Side-chain changes in a minibinder against a DUF2948 domain protein

The binder covers a broad surface of the DUF2948 domain-containing protein from Candidatus Paracaedibacteraceae, made up of several β-strands, a short helical segment and the neighbouring loops. The 67-residue minibinder pairs one short strand with a strand of the target and lays a loop and two helices across the adjoining surface.

Target sequence: MDTHKLKPLKLIAKDLEDLQILAAHLQDAILPFMSMQYDAETKTFRALANRFCWEHVEMEFEGDPLYHRVHSGLEIHNVDKVLHKGFDLTNEAQDYNLLTLHGEIEGAIHLVFSGGSEIRVETDDIHLHLGDVQHPWPTRHKPKHIHEHLEDLKDVS

Starting binder sequence: MKNDKEQEIKNGVAFKPSEKKIEKQIKYVKSLIRESEEAGDKESAEAFKDWLKSFYKVNGLEVDLDQ

Structure prediction before any mutation:
């Protein structure tokens, strides 16, 4: 399989409906501890994610399923405040698995991670960008976003 | 140890990384920039550069994109 021919995902979300679509593409994305940042001057929250390519999940190589991951940049604009809870601040090597991303009427976007960690992004004007960087790489591991034991997540590259 | 109540990130990374981890992350992203440039992938190189500039800024560091 020539992964250089897979089209990069580029999405912009401007409302709650767009956000639901963008969130589906980020399901089970891996966000390293160091990837998440907030620039208060530009009101921009940024993360560099290891995104599972759900749009290519049906692909096969030599008759077997073949999955892909890619570097993907998430930007959330118009952010007035960022709050977090449930993170292990003593383990800076921790990777966090994003389960869902959703908005609410009261002007917040929630990023909910496995293990109960959460980031709340306050904004009254939804504006997100998601864009793949470089090209996807192959993996044999399909994410399990409802899993009682997290050891399978350590097999993801 | 996990925190059990909301805490604000006023500016910077979501967590307070050690100086060693900041240096390691910079080196890593610079390698992604170099890889993209060597492949002629200017769009990806620019995206990583933009990310790295923001990373320097939010950590109170002067931007240095030299390899």
């Amino acid at each position: 399989m020539d992964t250089h021919k897979l089209k990069p995902l580029k999405l912009i979300a401007k409302d709650l409906e767009d956000l639901q679509i963008l969130a589906a593409h980020l399901q089970d994305a891996i966000l390293p501890f160091m990837s998440m940042q907030y620039d208060a001057e530009t009101k921009t929250f940024r993360a560099l994610a290891n995104r599972f390519c759900w749009e290519h999940v049906e692909m096969e190589f030599e008759g077997d399923p073949l999955y892909h991951r890619v570097h993907s940049g998430l930007e959330i604009h118009n952010v007035d405040k960022v709050l977090h809870k449930g993170f292990d601040l003593t383990n800076e090597a921790q990777d966090y698995n994003l389960l869902t991303l959703h908005g609410e009427i009261e002007g917040a976007i929630h990023l909910v991670f496995s293990g109960g960690s959460e980031i709340r992004v306050e904004t009254d004007d939804i504006h997100l960008h998601l864009g793949d960087v470089q090209h996807p790489w192959p993996t044999r591991h399909k994410p399990k976003h409802i899993h009682e034991h997290l050891e399978d997540l350590k097999d993801v590259s | 140890m996990k925190n059990d109540k909301e805490q604000e990130i006023k500016n910077g990374v979501a967590f307070k990384p050690s100086e060693k981890k900041i240096e390691k992350q910079i080196k890593y992203v610079k390698s992604l920039i170099r890889e993209s440039e060597e492949a002629g992938d200017k769009e990806s190189a620019e995206a990583f550069k933009d990310w790295l500039k923001s990373f320097y800024k939010v950590n109170g560091l002067e931007v240095d994109l030299d390899q």

All structures and binding outcomes described here are computed, not measured. Each variant is compared with the working design, the best one found up to that point.

S44E changes Ser44 in the binder's second helix, which rests against target Gln134 and hydrogen-bonds to its backbone. This variant is predicted to be a much weaker binder than the starting design and is dropped. The complex cannot be modelled reliably, perhaps because glutamate is too long for the site and cannot donate a hydrogen bond as serine does.

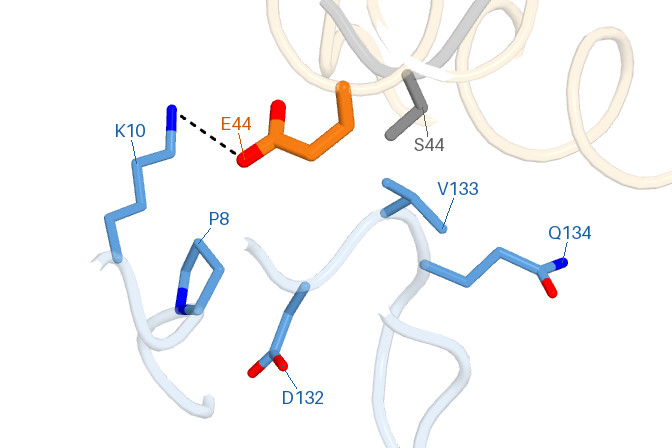
S44E near target Lys10, Val133 and Gln134, with the old side chain gray, the new one orange and target residues blue. In every panel, a dashed line is a polar contact in that particular model; the discussion ignores those that don't recur across predictions.

S36Q alters Ser36 in the binder's first helix, another hydrogen-bond partner of target Gln134. The prediction is a setback, and serine stays. No dependable binding geometry emerges; glutamine can form hydrogen bonds, but may overshoot a partner within serine's reach.

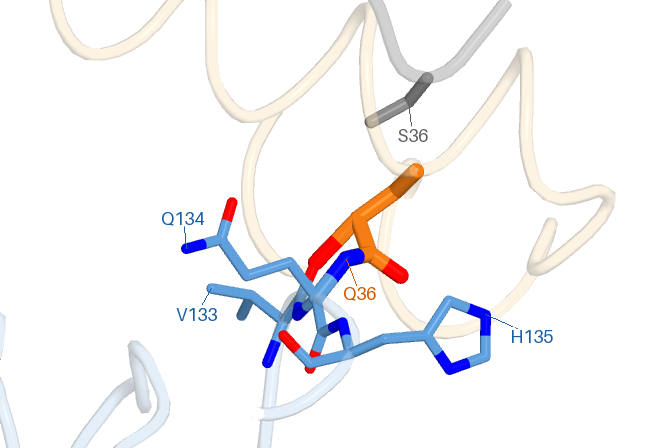
S36Q beside target Val133, Gln134 and His135.

M1R replaces the binder's first residue, whose backbone hydrogen-bonds to target Asp88. Predicted affinity is neither appreciably raised nor lowered, so the change is not kept. Arginine only grazes the target loop from Phe87 to Thr90, while binder Asn3 gains a hydrogen bond to target His84. The terminal side chain probably contributes little.

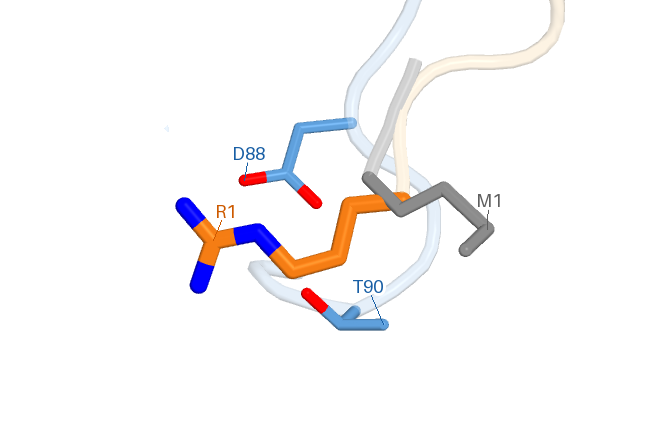
M1R beside target Asp88 and Thr90.

P17S changes a proline that lies against target Met34, in the loop before the binder's first helix. Modelled engagement of the target improves, and this variant becomes the working design. Serine still touches Met34, and binder Trp51 gains contact with target Arg46. The local contacts do not explain the gain, though a more flexible loop may help the binder settle.

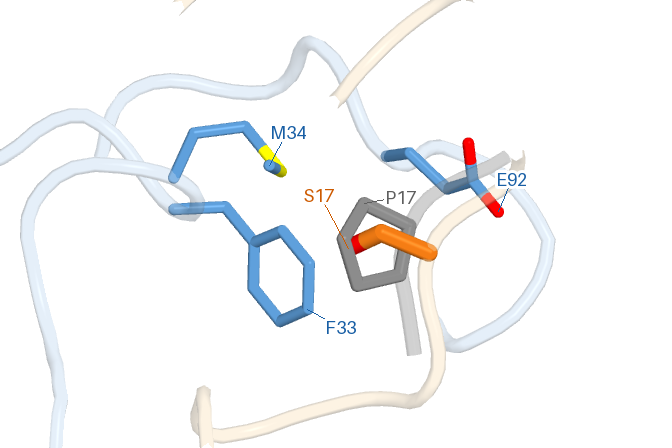
P17S beside target Phe33, Met34 and Glu92.

D41K and S54T come together. Binder Asp41, between the helices, only brushes target Gln134 and His135, whereas Ser54 in the second helix hydrogen-bonds to target Gln37 and Arg46. Set against the working design, the variant has far inferior predicted binding and is discarded. Its placement on the target is uncertain, and either the charge reversal or threonine's added methyl group could be responsible.

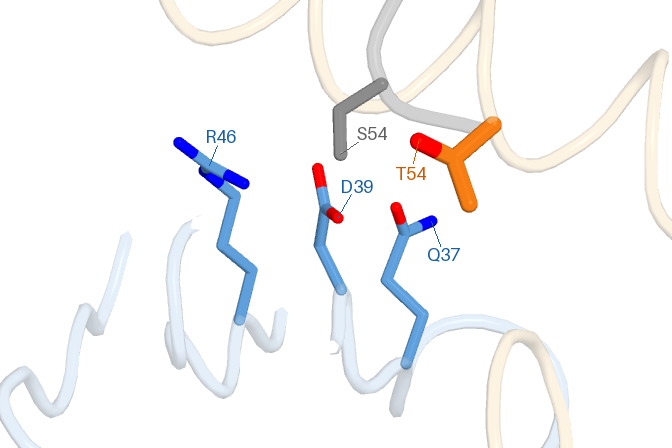
S54T beside target Gln37, Asp39 and Arg46.

N3V with S54M alters the same serine along with binder Asn3, a loop residue that makes backbone hydrogen bonds with target Gly86 and Phe87. This variant is predicted to be a much weaker binder, and neither change is kept. No trustworthy complex results. Methionine lacks serine's hydroxyl, but its effect cannot be separated from that of valine.

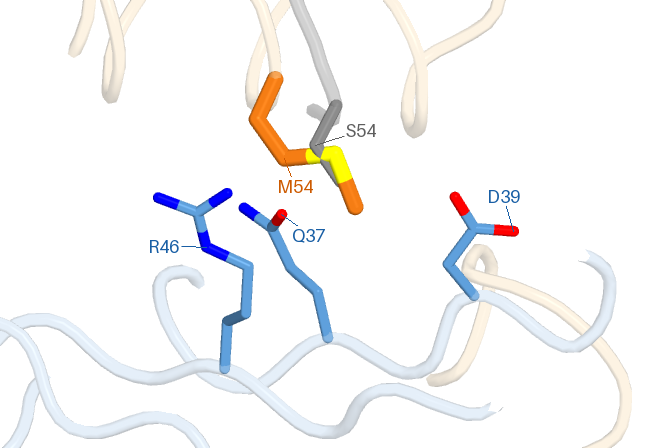
S54M beside target Gln37, Asp39 and Arg46.

W51L replaces a tryptophan in the binder's second helix that covers target Ser35, Arg46 and Leu48. The computed result is a large setback, so tryptophan stays. The binder no longer has a well-defined position, possibly because leucine cannot reproduce the flat shape or polar character of the ring.

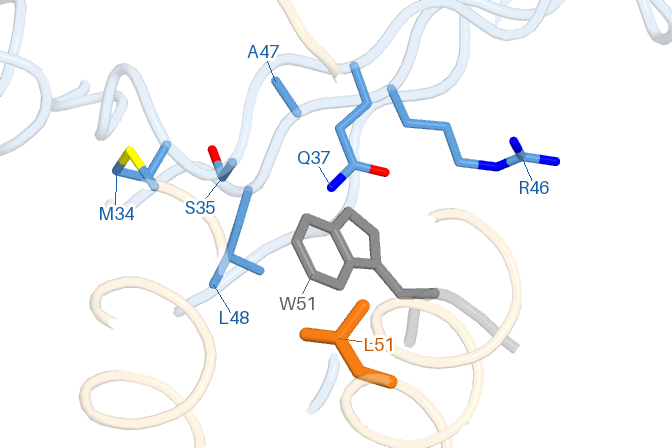
W51L beside target Ser35, Gln37, Arg46 and Leu48.

S36T returns to binder Ser36 and its hydrogen bond with target Gln134. Predicted affinity is sharply lowered, and the change is rejected. No reliable bound arrangement is found even though threonine keeps a hydroxyl. Taken with S36Q, this suggests little tolerance for extra bulk, and threonine's branching may also disfavor the helix.

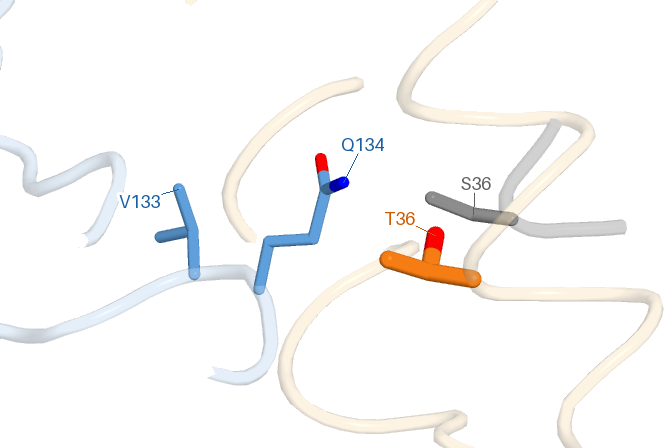
S36T beside target Val133 and Gln134.

A47F changes Ala47 in the binder's second helix, which touches target Val133. Modelled engagement is greatly improved, and the change joins P17S in the working design. Phenylalanine keeps the Val133 contact and reaches target Gly73, while new hydrogen bonds link binder Lys21, Gln25 and Trp51 to target Leu89, Ser35 and Gln37, respectively. A few contacts in the binder's early loops are lost. The ring probably fills space over the glycine that alanine leaves empty.

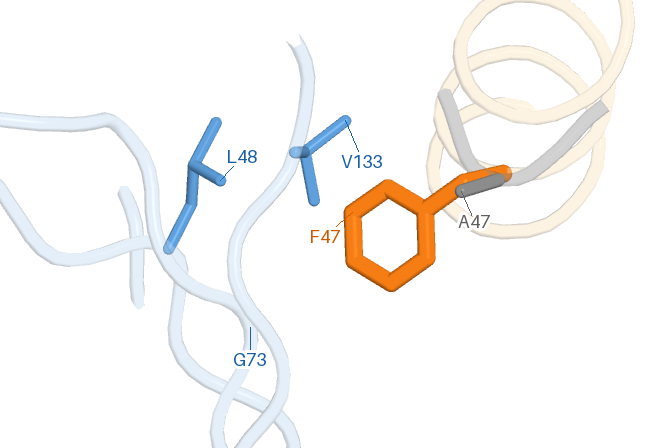
A47F beside target Leu48, Gly73 and Val133.

Q7Y and F15R alter binder Gln7, a strand residue that pairs through its backbone with target His84, and Phe15, a loop residue resting on target Leu89. Predicted binding is far inferior to that of the working design, which stands. Tyrosine preserves the strand pairing, and arginine touches target Phe33 and Leu89 and hydrogen-bonds to the Asn91 backbone, but binder Gln25 loses its bond to target Ser35. A charge among nonpolar residues may be costly, although neither change is tested alone.

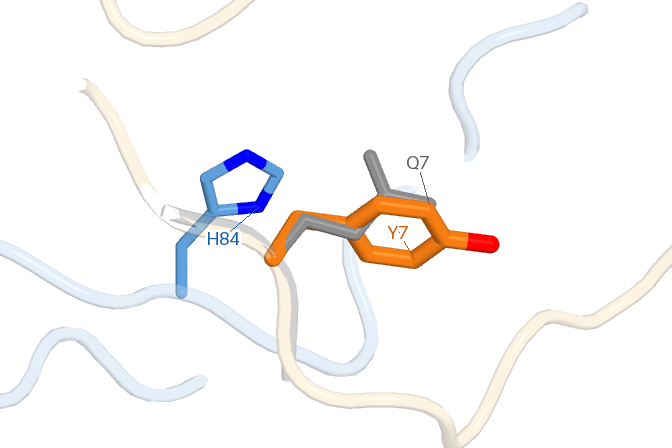
Q7Y beside target His84.

A14F and W51H are made together. Binder Ala14, in the loop after the strand, touches target Phe33 and His84, while binder Trp51 lies over target Ser35, Gln37, Arg46 and Leu48. The variant is predicted to be a stronger binder, and both changes are carried forward. Phe14 keeps alanine's partners and adds target Met36, Gln37, Phe45, Val82 and Ile119, a largely hydrophobic pocket. His51 retains only Leu48, and binder Lys16 gains a backbone hydrogen bond with target Leu89. Filling the pocket is a plausible benefit, but this variant alone cannot assign the credit.

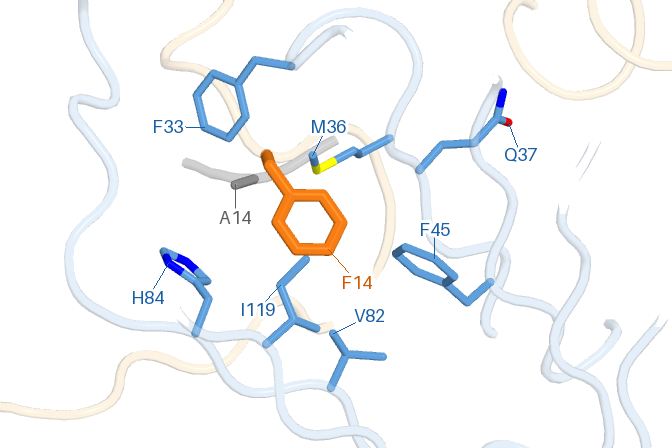
A14F among target Phe33, Met36, Phe45, Val82, His84 and Ile119.

E8L changes Glu8 on the binder's strand, which lies against target Lys81 and Leu83. The prediction is a large setback, and glutamate stays. Leucine touches only Lys81, and binder Lys24 loses its salt bridge to target Glu92. An acidic side chain may suit the nearby Lys81 better, although no salt bridge is modelled between them.

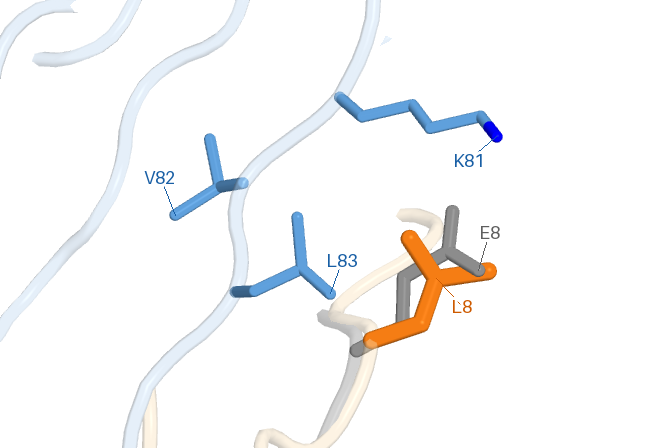
E8L beside target Lys81, Val82 and Leu83.

S54L changes binder Ser54, the hydrogen-bond partner of target Gln37 and Arg46, on its own. Predicted affinity is greatly lowered, and the variant is dropped. Leucine touches target Gln37 and Asp39 but makes neither hydrogen bond. A need for a small hydroxyl side chain would fit this result as well as the paired variants carrying threonine and methionine.

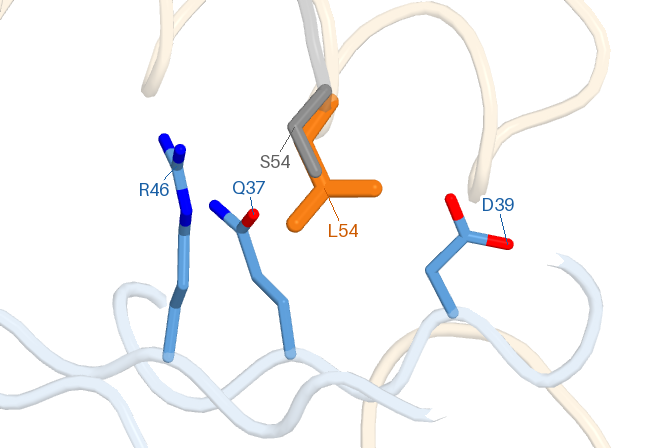
S54L beside target Gln37, Asp39 and Arg46.

E43D shortens Glu43 in the binder's second helix, which forms a salt bridge with target Lys10. Modelled engagement is comparable to that of the working design, which keeps glutamate. Aspartate makes no persistent contact with the target, suggesting that the salt bridge adds little.

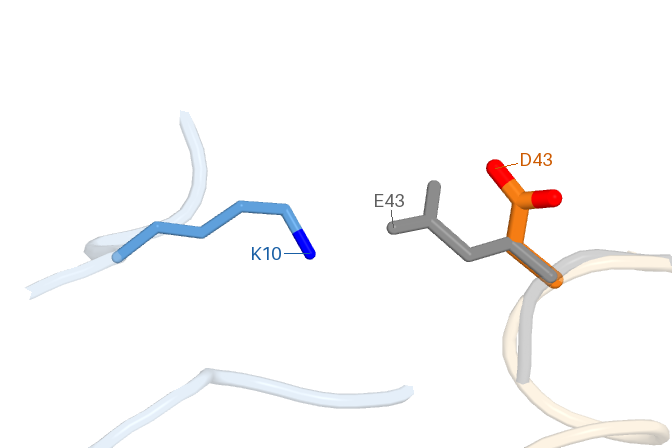
E43D beside target Lys10.

F14A restores alanine where binder Phe14 occupies the pocket around target Met36, Phe45 and Ile119. Predicted binding is far inferior, and phenylalanine stays. Alanine only skims target Met36 and His84, and the backbone bond between binder Lys16 and target Leu89 disappears. Because His51 is still present, this points to Phe14 as the source of the earlier paired gain.

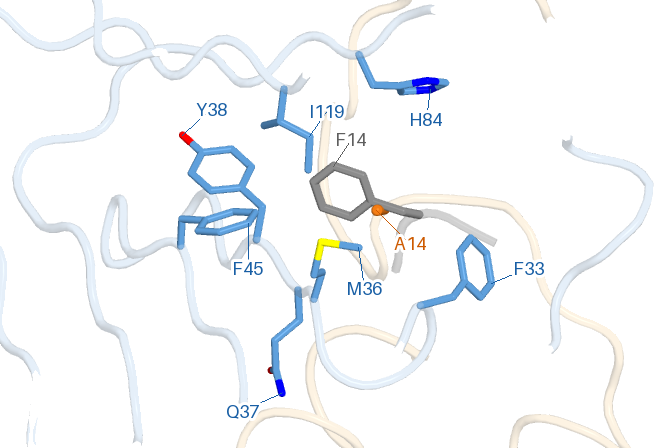
F14A among target Phe33, Met36, Phe45, His84 and Ile119.

E6L and K57I replace two charged binder residues. Glu6, just before the strand, touches target Leu83 and forms a salt bridge with Arg120, while Lys57 in the second helix pairs with target Asp39 and Glu41. The variant is predicted to bind about as well as the working design and is not adopted. Leu6 lies along target Leu83, His84 and Lys85, and Ile57 scarcely reaches Asp39. The salt bridges may be dispensable, or leucine's added contacts may offset their loss.

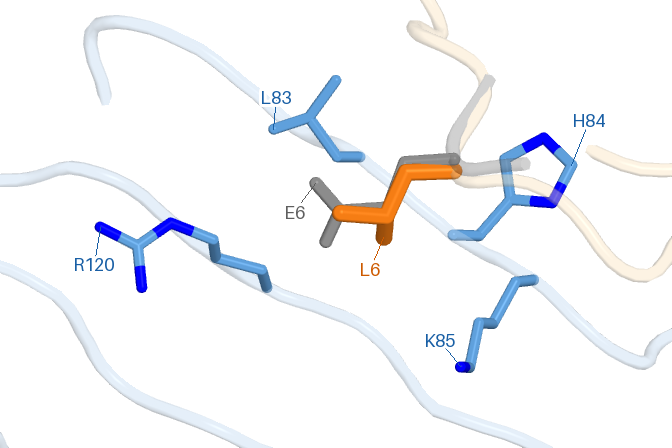
E6L beside target Leu83, His84, Lys85 and Arg120.

The best design overall carries A14F, P17S, A47F and W51H. It is predicted to bind far better than the starting design, and its interface is modelled with confidence.

Final binder sequence: MKNDKEQEIKNGVFFKSSEKKIEKQIKYVKSLIRESEEAGDKESAEFFKDHLKSFYKVNGLEVDLDQ

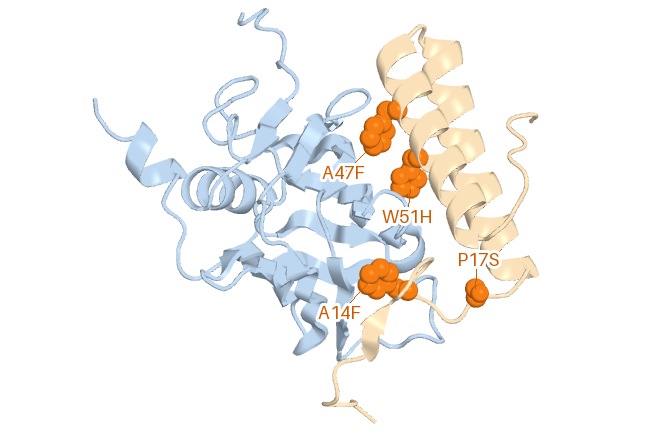
The final complex, with the target pale blue, the binder pale orange and the side chains changed by A14F, P17S, A47F and W51H as orange spheres.

The predictions favor a binder with two aromatic anchors: Phe14 in the pocket lined by target Phe33, Met36, Phe45, Val82 and Ile119, and Phe47 over target Leu48, Gly73 and Val133. They also favor small hydrogen-bonding side chains, with binder Ser36 and Ser44 facing target Gln134 and binder Ser54 facing target Gln37 and Arg46. The binder's strand pairs with target Val82 and His84 through its backbone and does better with glutamate than leucine at position 8. Serine is preferred to proline at binder position 17, and position 51 accepts tryptophan or, alongside Phe14, histidine.

The predictions argue against enlarging the serines at 36, 44 and 54, emptying the Phe14 pocket, or placing leucine at 8 or 51, and against the combination of Q7Y and F15R. The binder's first residue and its salt bridge to target Lys10 appear to matter little, and the same may hold for the salt bridges from binder positions 6 and 57.